# Reshaping a helical minibinder against a Penicillium RNase III domain

Our target was an RNase III domain-containing protein from Penicillium, possibly just one domain of it: MPRHRPSATREAHPAKAQQILGYHFHTPSTLCQALSADKALALHGDALIQQILVKEGLHRHASTRRINQVLKTASNAHLSRRGYSTGLAACIRVTPGQNGCPQPGPVADAMEAVLAAINEDSAENMGAVESVMKRLGIWWP

We began with this 86-residue minibinder: NFFDAFDDDDDDDENETEEQRRRRRRAIAARLARRFLNRLRRRLRDGDISREQARELARLYARFIGSFVRSLFRAARSLLRSLVSS

In silico complex, binder last:
Amino acid sequence: MPRHRPSATREAHPAKAQQILGYHFHTPSTLCQALSADKALALHGDALIQQILVKEGLHRHASTRRINQVLKTASNAHLSRRGYSTGLAACIRVTPGQNGCPQPGPVADAMEAVLAAINEDSAENMGAVESVMKRLGIWWP
Amino acid sequence: NFFDAFDDDDDDDENETEEQRRRRRRAIAARLARRFLNRLRRRLRDGDISREQARELARLYARFIGSFVRSLFRAARSLLRSLVSS
């Protein structure tokens, strides 16, 4: 009995992603790595987001409890929701195991990974990273 | 939750001593480092990253956290210099 074929791979769309992010990469391969939801870049991006949101909270003289509230909004659920809403999810490479469309986990990972990629490509330009975070809705309310 | 252990009330920013502020910032940095290391170990255990990738991320994070700590204290130093200069 023949097996059903898995869903087809969909390639990343780096040109569209740059338009959505509002950042032009000097090294496009770094963006392509992030759009594959690379786990190492995603971990780097998570650490970056946490640090940037904490730093902003301290500048705002926010309580530790308020900072915790904001960090909780940078959840996988929020990241994936912003990825779908901004159109970035449509730019992510889709593998056969994702059933033909980007799943929330890979979308959340890609959101983190693109921020890490910008940090690397911009030589740690925090202004550039923060600007993109604001465009993506990963910021203080 | 990482930040639940801080359990600070609403007044800590208004009435913080310099020592309390420094201790709070170090506690925050330590919690962020712990979060990162726990996630790093999990990704390594699960085969999501290689040992080589984990070493590179750990080196990156060590440099990263040092810059973060310096950035947090730079604002405090600026204020203190202003007070001494007057």

The site was mostly helical. The binder's helix 2 ran from the target's Thr64, past Val54, Gln50 and Asp46, to Leu43 and Lys39. Helix 3 lay alongside, against the target's His44, Ala47, Leu48 and Gln51.

Every structure and binding outcome here came from computation, with nothing measured. Each trial altered the best binder so far, which we'll call the parent.

## Helix 2 and its neighbours

Trial 1 was D13S+R24L+R35K+F68D. Asp13 had no steady contact, and Arg24 hydrogen-bonded to the target's Thr64 and Ala62 backbone. Arg35 made a salt bridge to target Asp46 and leaned on Gln50, while Phe68 covered target Gln51 and Val54. When tested in the model, the variant came out far behind the parent. The binder shifted, and Leu24 settled against target Leu58 and Thr64, but Ser13, Lys35 and Asp68 held nothing steadily. Losing polar links and hydrophobic cover together probably hurt.

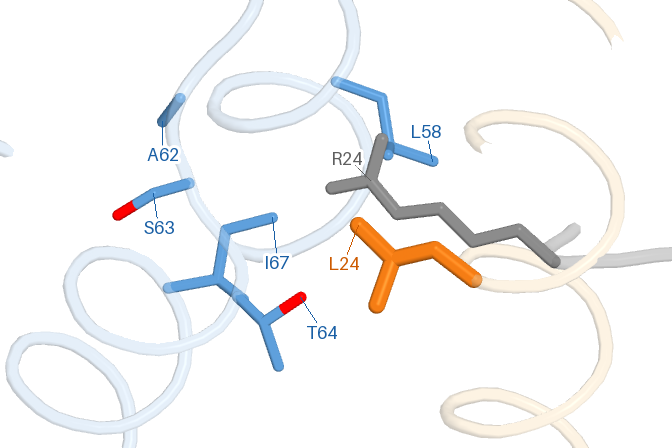
R24L near target Leu58, Ala62 and Thr64, with the old side chain gray, the new one orange and target residues blue. Dashes in these pictures mark polar contacts in a single prediction; the text follows the consensus of the predictions, so the two can differ.

Trial 2, R35Y, changed only the arginine that paired with target Asp46 and touched Gln50. Once it was introduced, the predicted interaction weakened sharply. Tyr35 still hydrogen-bonded to Asp46, but the Gln50 contact went, and binder Arg43 let go of target Lys39. A neutral hydroxyl was apparently a poor substitute for a positive charge facing a carboxylate.

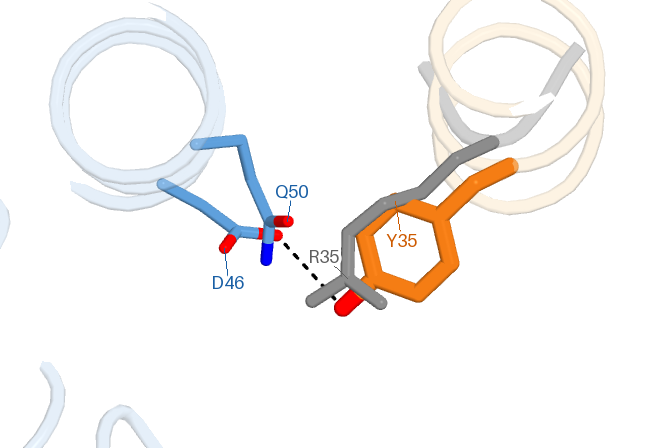
R35Y beside target Asp46 and Gln50.

Trial 3 combined I28E+R35D+R43K+Q53N. Ile28 rested on target Val54, Arg35 paired with Asp46, Arg43 bonded to the Lys39 backbone, and Gln53 grazed Ala40. For this binder, the combination was predicted to hinder binding severely. No reliable placement emerged. One new acid beside a hydrophobic valine and another facing an aspartate were plausible causes, though neither was tested alone.

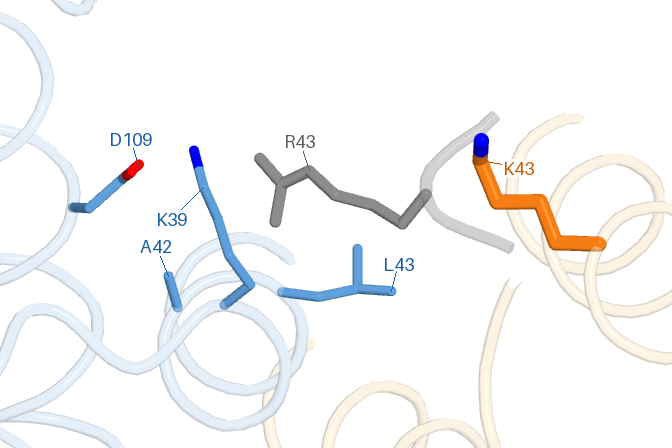
R43K, laid onto the parent's pose, near target Lys39, Leu43 and Asp109.

Trial 4 was F6Y+R24S+L57S+F64I. Phe6 had no lasting partner, and Arg24 bonded to target Ala62 and Thr64. Leu57 sat on the target's Ala40 and His44, and Phe64 on its Ala47, Leu48 and Gln51. For this variant, the computed strength of binding shrank. In a shifted pose, Ser24 and Ser57 hydrogen-bonded to target Thr64 and His44 respectively, but Ile64 only brushed Gln51. Those bonds may not have repaid the lost packing.

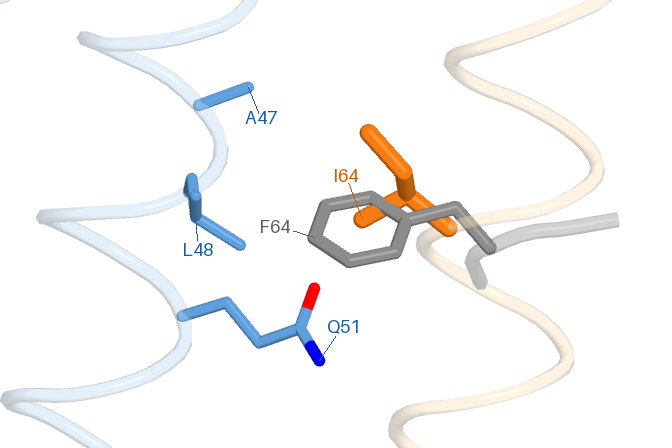
F64I beside target Ala47, Leu48 and Gln51.

Trial 5 brought D13A+F36M+R39G+L57N. Asp13 was unengaged, Phe36 and Arg39 both lay on target Leu43, Arg39 also bridged to Asp46, and Leu57 met Ala40 and His44. On testing, the prediction fell far behind the parent, with no trustworthy arrangement of the complex. Glycine removed a charged side chain and tends to loosen helices, so it was one suspect among several.

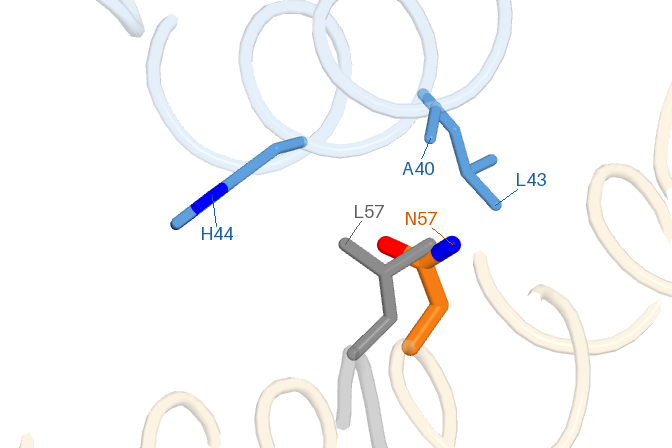
L57N near target Ala40, Leu43 and His44.

Trial 6 was R24Y+I28V+L57F+F68E. Arg24 held the target's Ala62 and Thr64, Leu57 its Ala40 and His44, and Ile28 and Phe68 shared its Val54. With these changes in place, the modelled interaction weakened greatly, and the binder's position became uncertain. Shortening one partner of Val54 while charging the other could have spoiled that hydrophobic patch.

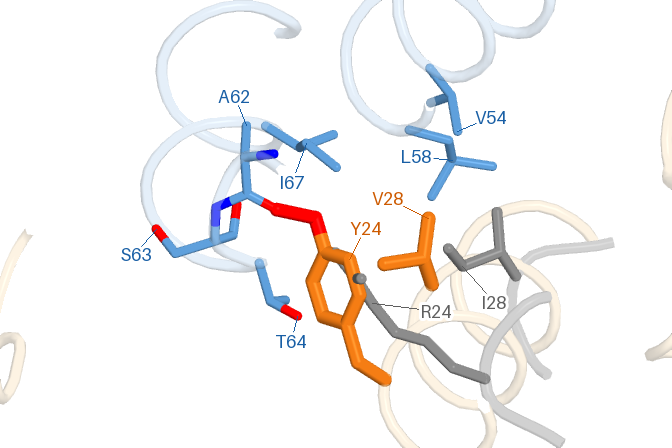
R24Y and I28V near target Val54, Leu58, Ala62 and Thr64.

Trial 7, R24E, reversed the charge of the residue bonded to target Thr64 and the Ala62 backbone. For this binder, the change hindered predicted binding. Glu24 made only glancing contact with Thr64, and binder Phe64 traded target Leu48 for His44. A backbone carbonyl needs a hydrogen-bond donor, which glutamate normally lacks, and that may explain the loss.

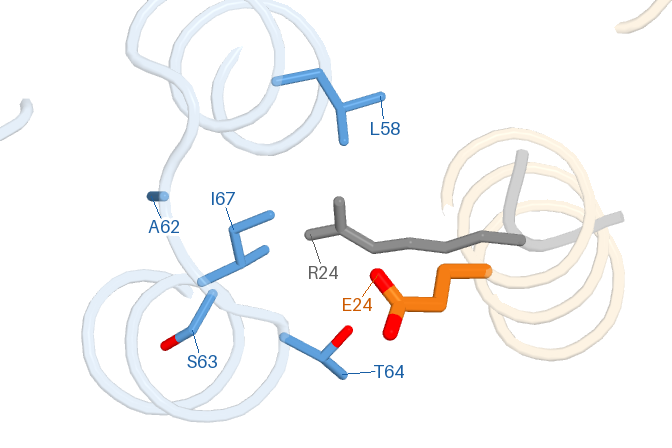
R24E near target Ala62, Ser63 and Thr64.

Trial 8, L32V, trimmed a leucine that lay across target Gln50 and Val54. For this variant, the expected strength of binding shrank dramatically. Val32 kept Gln50 but lost Val54, and the binder moved. Valine is shorter and less comfortable in a helix, so staying hydrophobic was apparently insufficient.

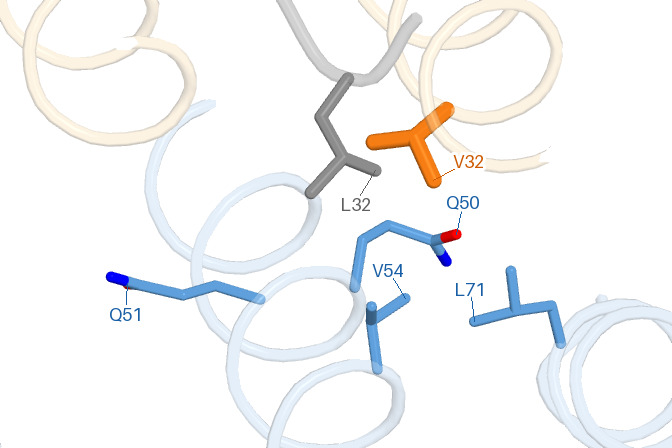
L32V near target Gln50, Gln51 and Val54.

## Helix 3 and the shared hydrophobic face

Trial 9, F64L, replaced the ring resting on target Ala47, Leu48 and Gln51. When modelled, it came out ahead of the parent and became the new one. Leu64 packed against target Leu48, and binder Arg43 no longer sat close to the like charge of target Lys39. Leucine may have fitted more comfortably, although its contacts alone did not explain the gain.

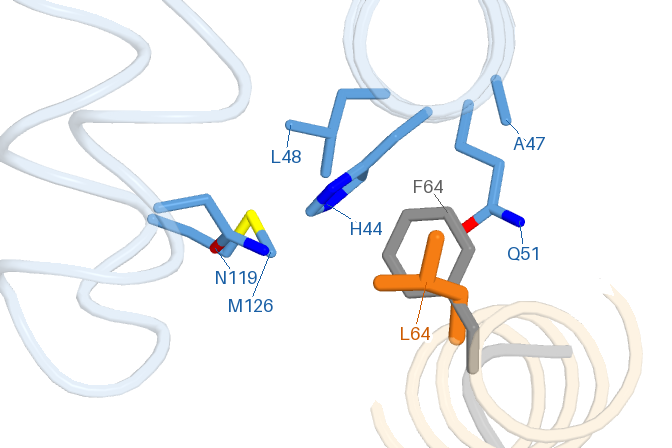
F64L among target His44, Ala47, Leu48 and Gln51.

Trial 10 was D13L+L40W+Y61Q+L64W. In the new parent, Asp13 bonded to the target's Ser63 backbone, while Leu40, Tyr61 and Leu64 touched its Leu43, Ala47 and Leu48 respectively. Once these went in, the computed interaction weakened steeply. Trp64 spread across target His44, Leu48 and Gln51, and Gln61 hydrogen-bonded to Gln51. Trp40 kept target Leu43, but binder Phe36 and Arg39 lost it, suggesting that the added bulk crowded out useful neighbours.

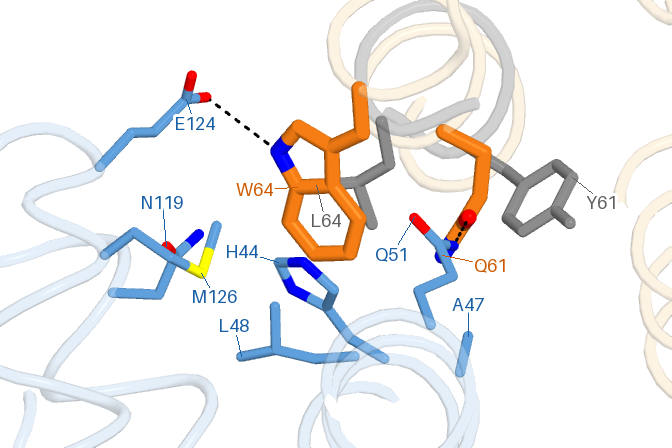
L64W and Y61Q near target His44, Ala47, Leu48 and Gln51.

Trial 11 combined F3S+D13G+R24F+L32Y. Phe3 touched target Asn68, Asp13 held Ser63, Arg24 bonded to Ala62 and Thr64, and Leu32 covered Gln50, Gln51 and Val54. For this binder, the set was expected to hinder binding badly. The pose changed, with Phe24 against target Thr64 and Arg65, and Tyr32 against Gln50 and Leu71. Binder Arg39 gained salt bridges, but positions 28 and 32 both left target Val54, which probably mattered more.

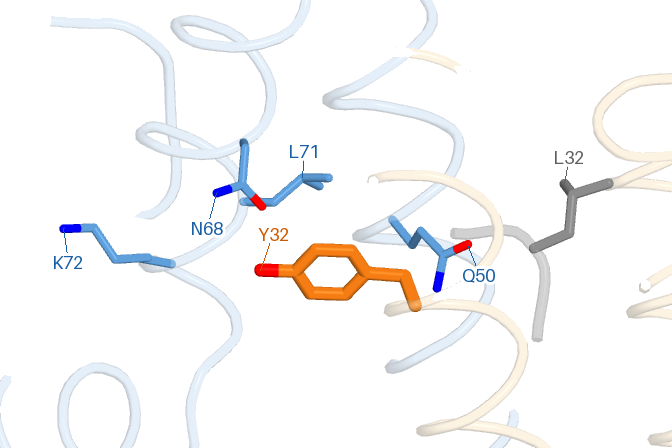
L32Y, with the old binder laid onto the new pose, near target Gln50, Asn68 and Leu71.

Trial 12 was F2L+I28L+R39G+Q53F. Phe2 had no steady partner, Ile28 met target Val54, Arg39 engaged Leu43 and Asp46, and Gln53 skimmed Ala40. For this variant, predicted binding strength shrank drastically, and no convincing complex formed. This again cast suspicion on glycine at 39 without isolating it.

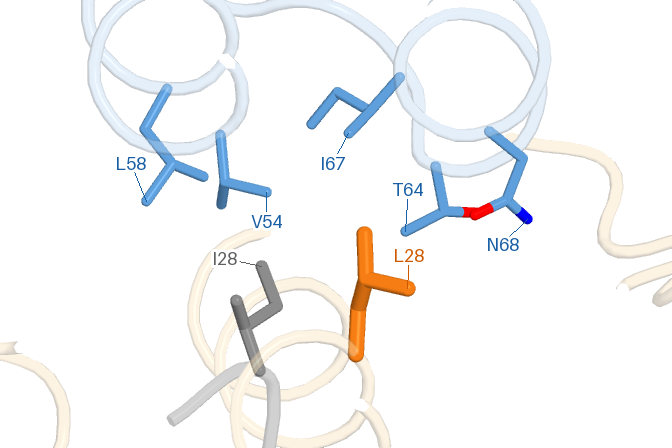
I28L near target Val54, Leu58 and Ile67.

## The ends of the site and its core

Trial 13 brought R24Q+R43D+Y61F+F68I. Arg24 bonded to target Ala62 and Thr64, Arg43 to the Lys39 backbone, Tyr61 touched Ala47, and Phe68 now leaned on Lys55. Put to the test, the variant was predicted to beat the parent, and we carried it forward.

Gln24, whose amide can donate a hydrogen bond, kept the target's Ala62 backbone and packed on Leu58. Asp43, Phe61 and Ile68 made only light contact. Elsewhere, binder Ile28 gained target Ile67, Arg31 reached Asn68, and Arg39 bridged to Asp109. Removing a positive charge near target Lys39 may also have helped, but no single change could claim the credit.

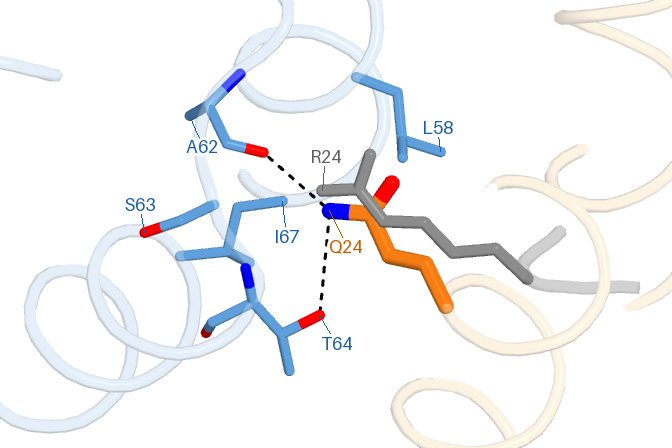
R24Q near target Leu58, Ala62 and Thr64.

Trial 14 was F36G+L57M+L60N+R74N. Phe36 now covered target Leu43 and Ala47, Leu57 met Ala40, Leu43 and His44, Leu60 also touched His44, and Arg74 was free. Once these were introduced, the modelled interaction weakened heavily. The binder shifted, Gly36 scarcely reached target Leu43, and neither Met57 nor Asn60 held His44. A new salt bridge from binder Asp43 to target Lys39 seemingly could not offset the thinner hydrophobic core.

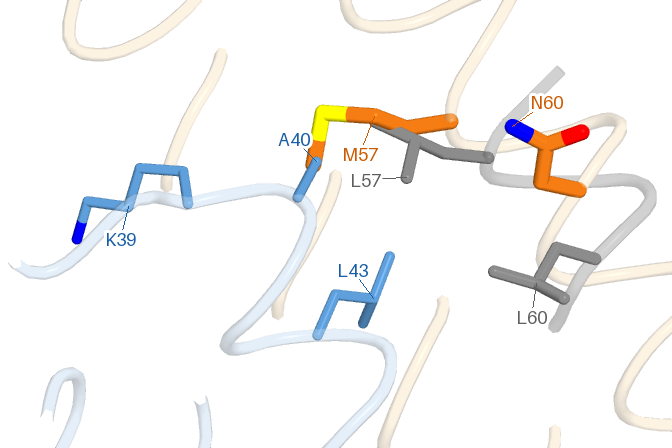
L57M and L60N, with the old binder laid onto the new pose, near target Lys39, Ala40 and Leu43.

Trial 15, E56R, flipped the charge of a helix 3 residue with no steady target contact. For this binder, the change was roughly neutral for predicted binding, and we kept the parent. Arg56 found no lasting partner either, which probably explained the indifference.

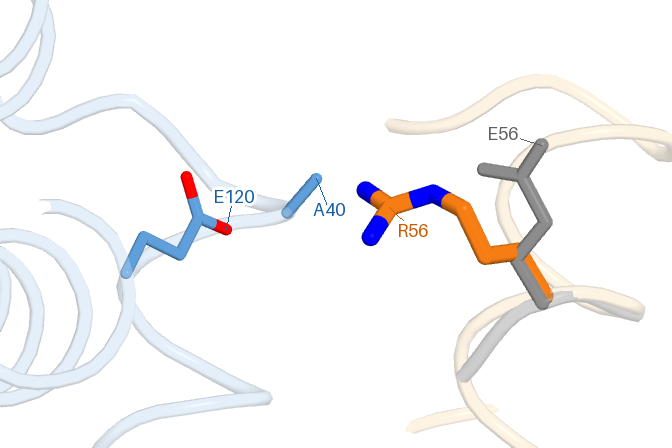
E56R with target Ala40 and Glu120.

Trial 16, F36I, replaced only the ring spanning target Leu43 and Ala47. For this variant, the computed strength of binding shrank sharply. Ile36 kept Ala47 but lost Leu43, and although binder Phe61 packed against both, binder Arg31 released target Asn68. The broad ring at 36 seemed to supply coverage that a compact, branched side chain could not.

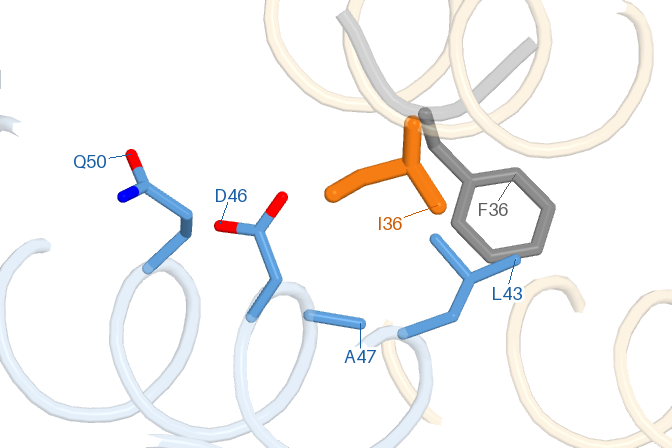
F36I near target Leu43, Asp46 and Ala47.

Trial 17 combined Q24R+L40F+R59S+I68F. Gln24 held target Leu58 and Ala62, Leu40 touched Leu43, Arg59 was unengaged, and Ile68 lightly brushed the stretch from Gln51 to Leu58. When evaluated, the variant came out far behind the parent in predicted binding. Arg24 kept the backbone bond but lost target Leu58, and binder Ile28 lost target Ile67. Yet Phe40 still met Leu43 and Phe68 packed more fully, so the contacts did not readily explain a drop this large.

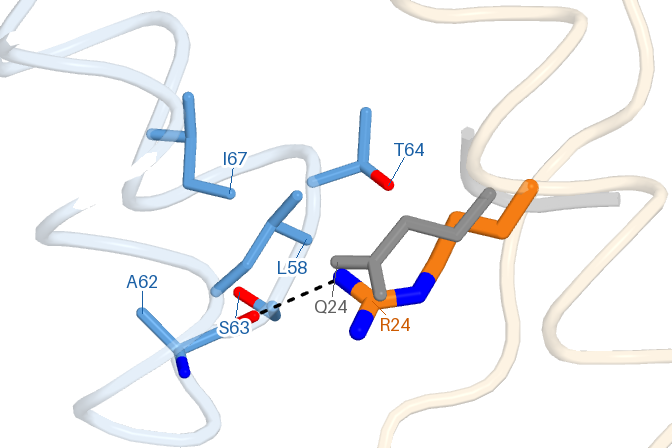
Q24R near target Leu58, Ala62 and Thr64.

Trial 18 was I28L+F36I+L60I+F61N. Ile28 lay on target Val54 and Ile67, Phe36 on Leu43 and Ala47, Leu60 on His44, and Phe61 grazed Ala47. With these introduced, the expected interaction weakened greatly. Ile60 and Asn61 kept similar contacts, but Leu28 left Val54, Ile36 again missed Leu43, and binder Gln24 lost its backbone bond. F36I had been costly alone and could account for much of this.

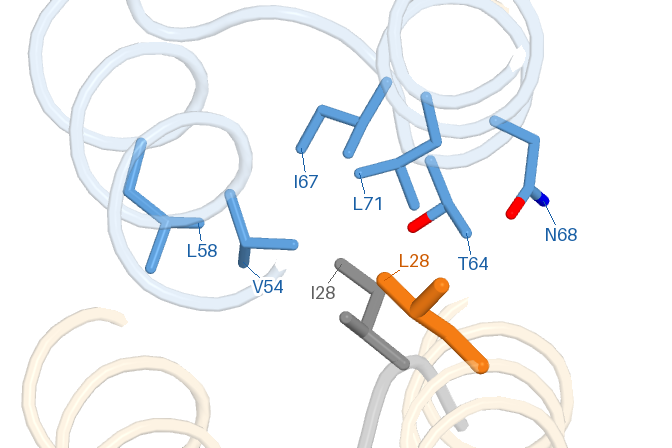
I28L near target Val54, Ile67, Asn68 and Leu71.

## The acidic loop

Trial 19, D11G, removed a loop side chain with no steady target contact. For this binder, the change was predicted to be about binding-neutral, so the parent stayed. Gly11 was equally unengaged, and a loop away from the interface can presumably afford glycine's flexibility.

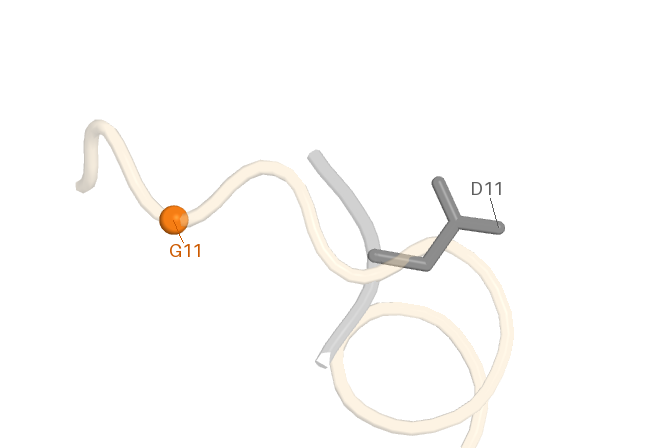
D11G, with the old binder laid onto the new pose and no target residue close enough to draw.

## What the target asked for

The best design came from trial 13. It carried R24Q+R43D+Y61F+F64L+F68I and was predicted to bind better than the starting design, with a confidently modelled interface: NFFDAFDDDDDDDENETEEQRRRQRRAIAARLARRFLNRLRRDLRDGDISREQARELARLFARLIGSIVRSLFRAARSLLRSLVSS

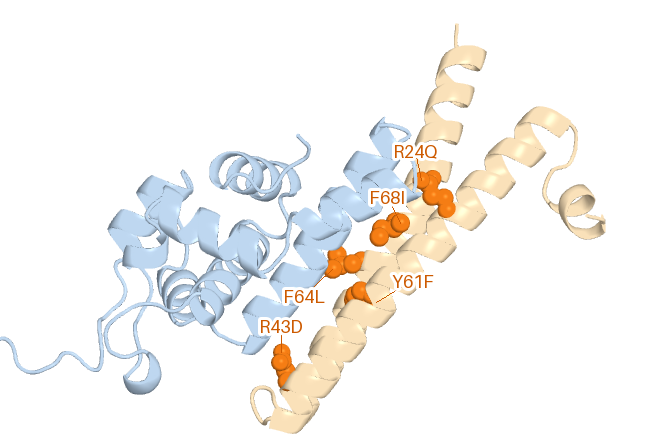
The final complex, with the target pale blue, the binder pale orange and side chains that differ from the start as orange spheres.

The predictions favored a hydrophobic face with closely matched shapes. Single changes supported binder Leu32 against target Gln50 and Val54, Phe36 over Leu43 and Ala47, and leucine at 64 beside Leu48. Binder Ile28, Leu40, Leu57 and Leu60 completed that face, though they were only changed in combinations.

Among the polar contacts, the predictions favored binder Arg35 facing target Asp46, with Arg39 reaching target Asp46, Asp109 and Glu112. Position 24 appeared to want a hydrogen-bond donor for the target's Ala62 backbone, with glutamine serving in the best design. Asp43, Phe61 and Ile68 were supported only as part of that same package, while positions 11 and 56 tolerated the changes tried.

The predictions argued against valine at 32, isoleucine at 36, tyrosine at 35 and glutamate at 24. More tentatively, they disfavored glycine in helix 2's contact face, acids beside target Val54, and tryptophans crowding the core.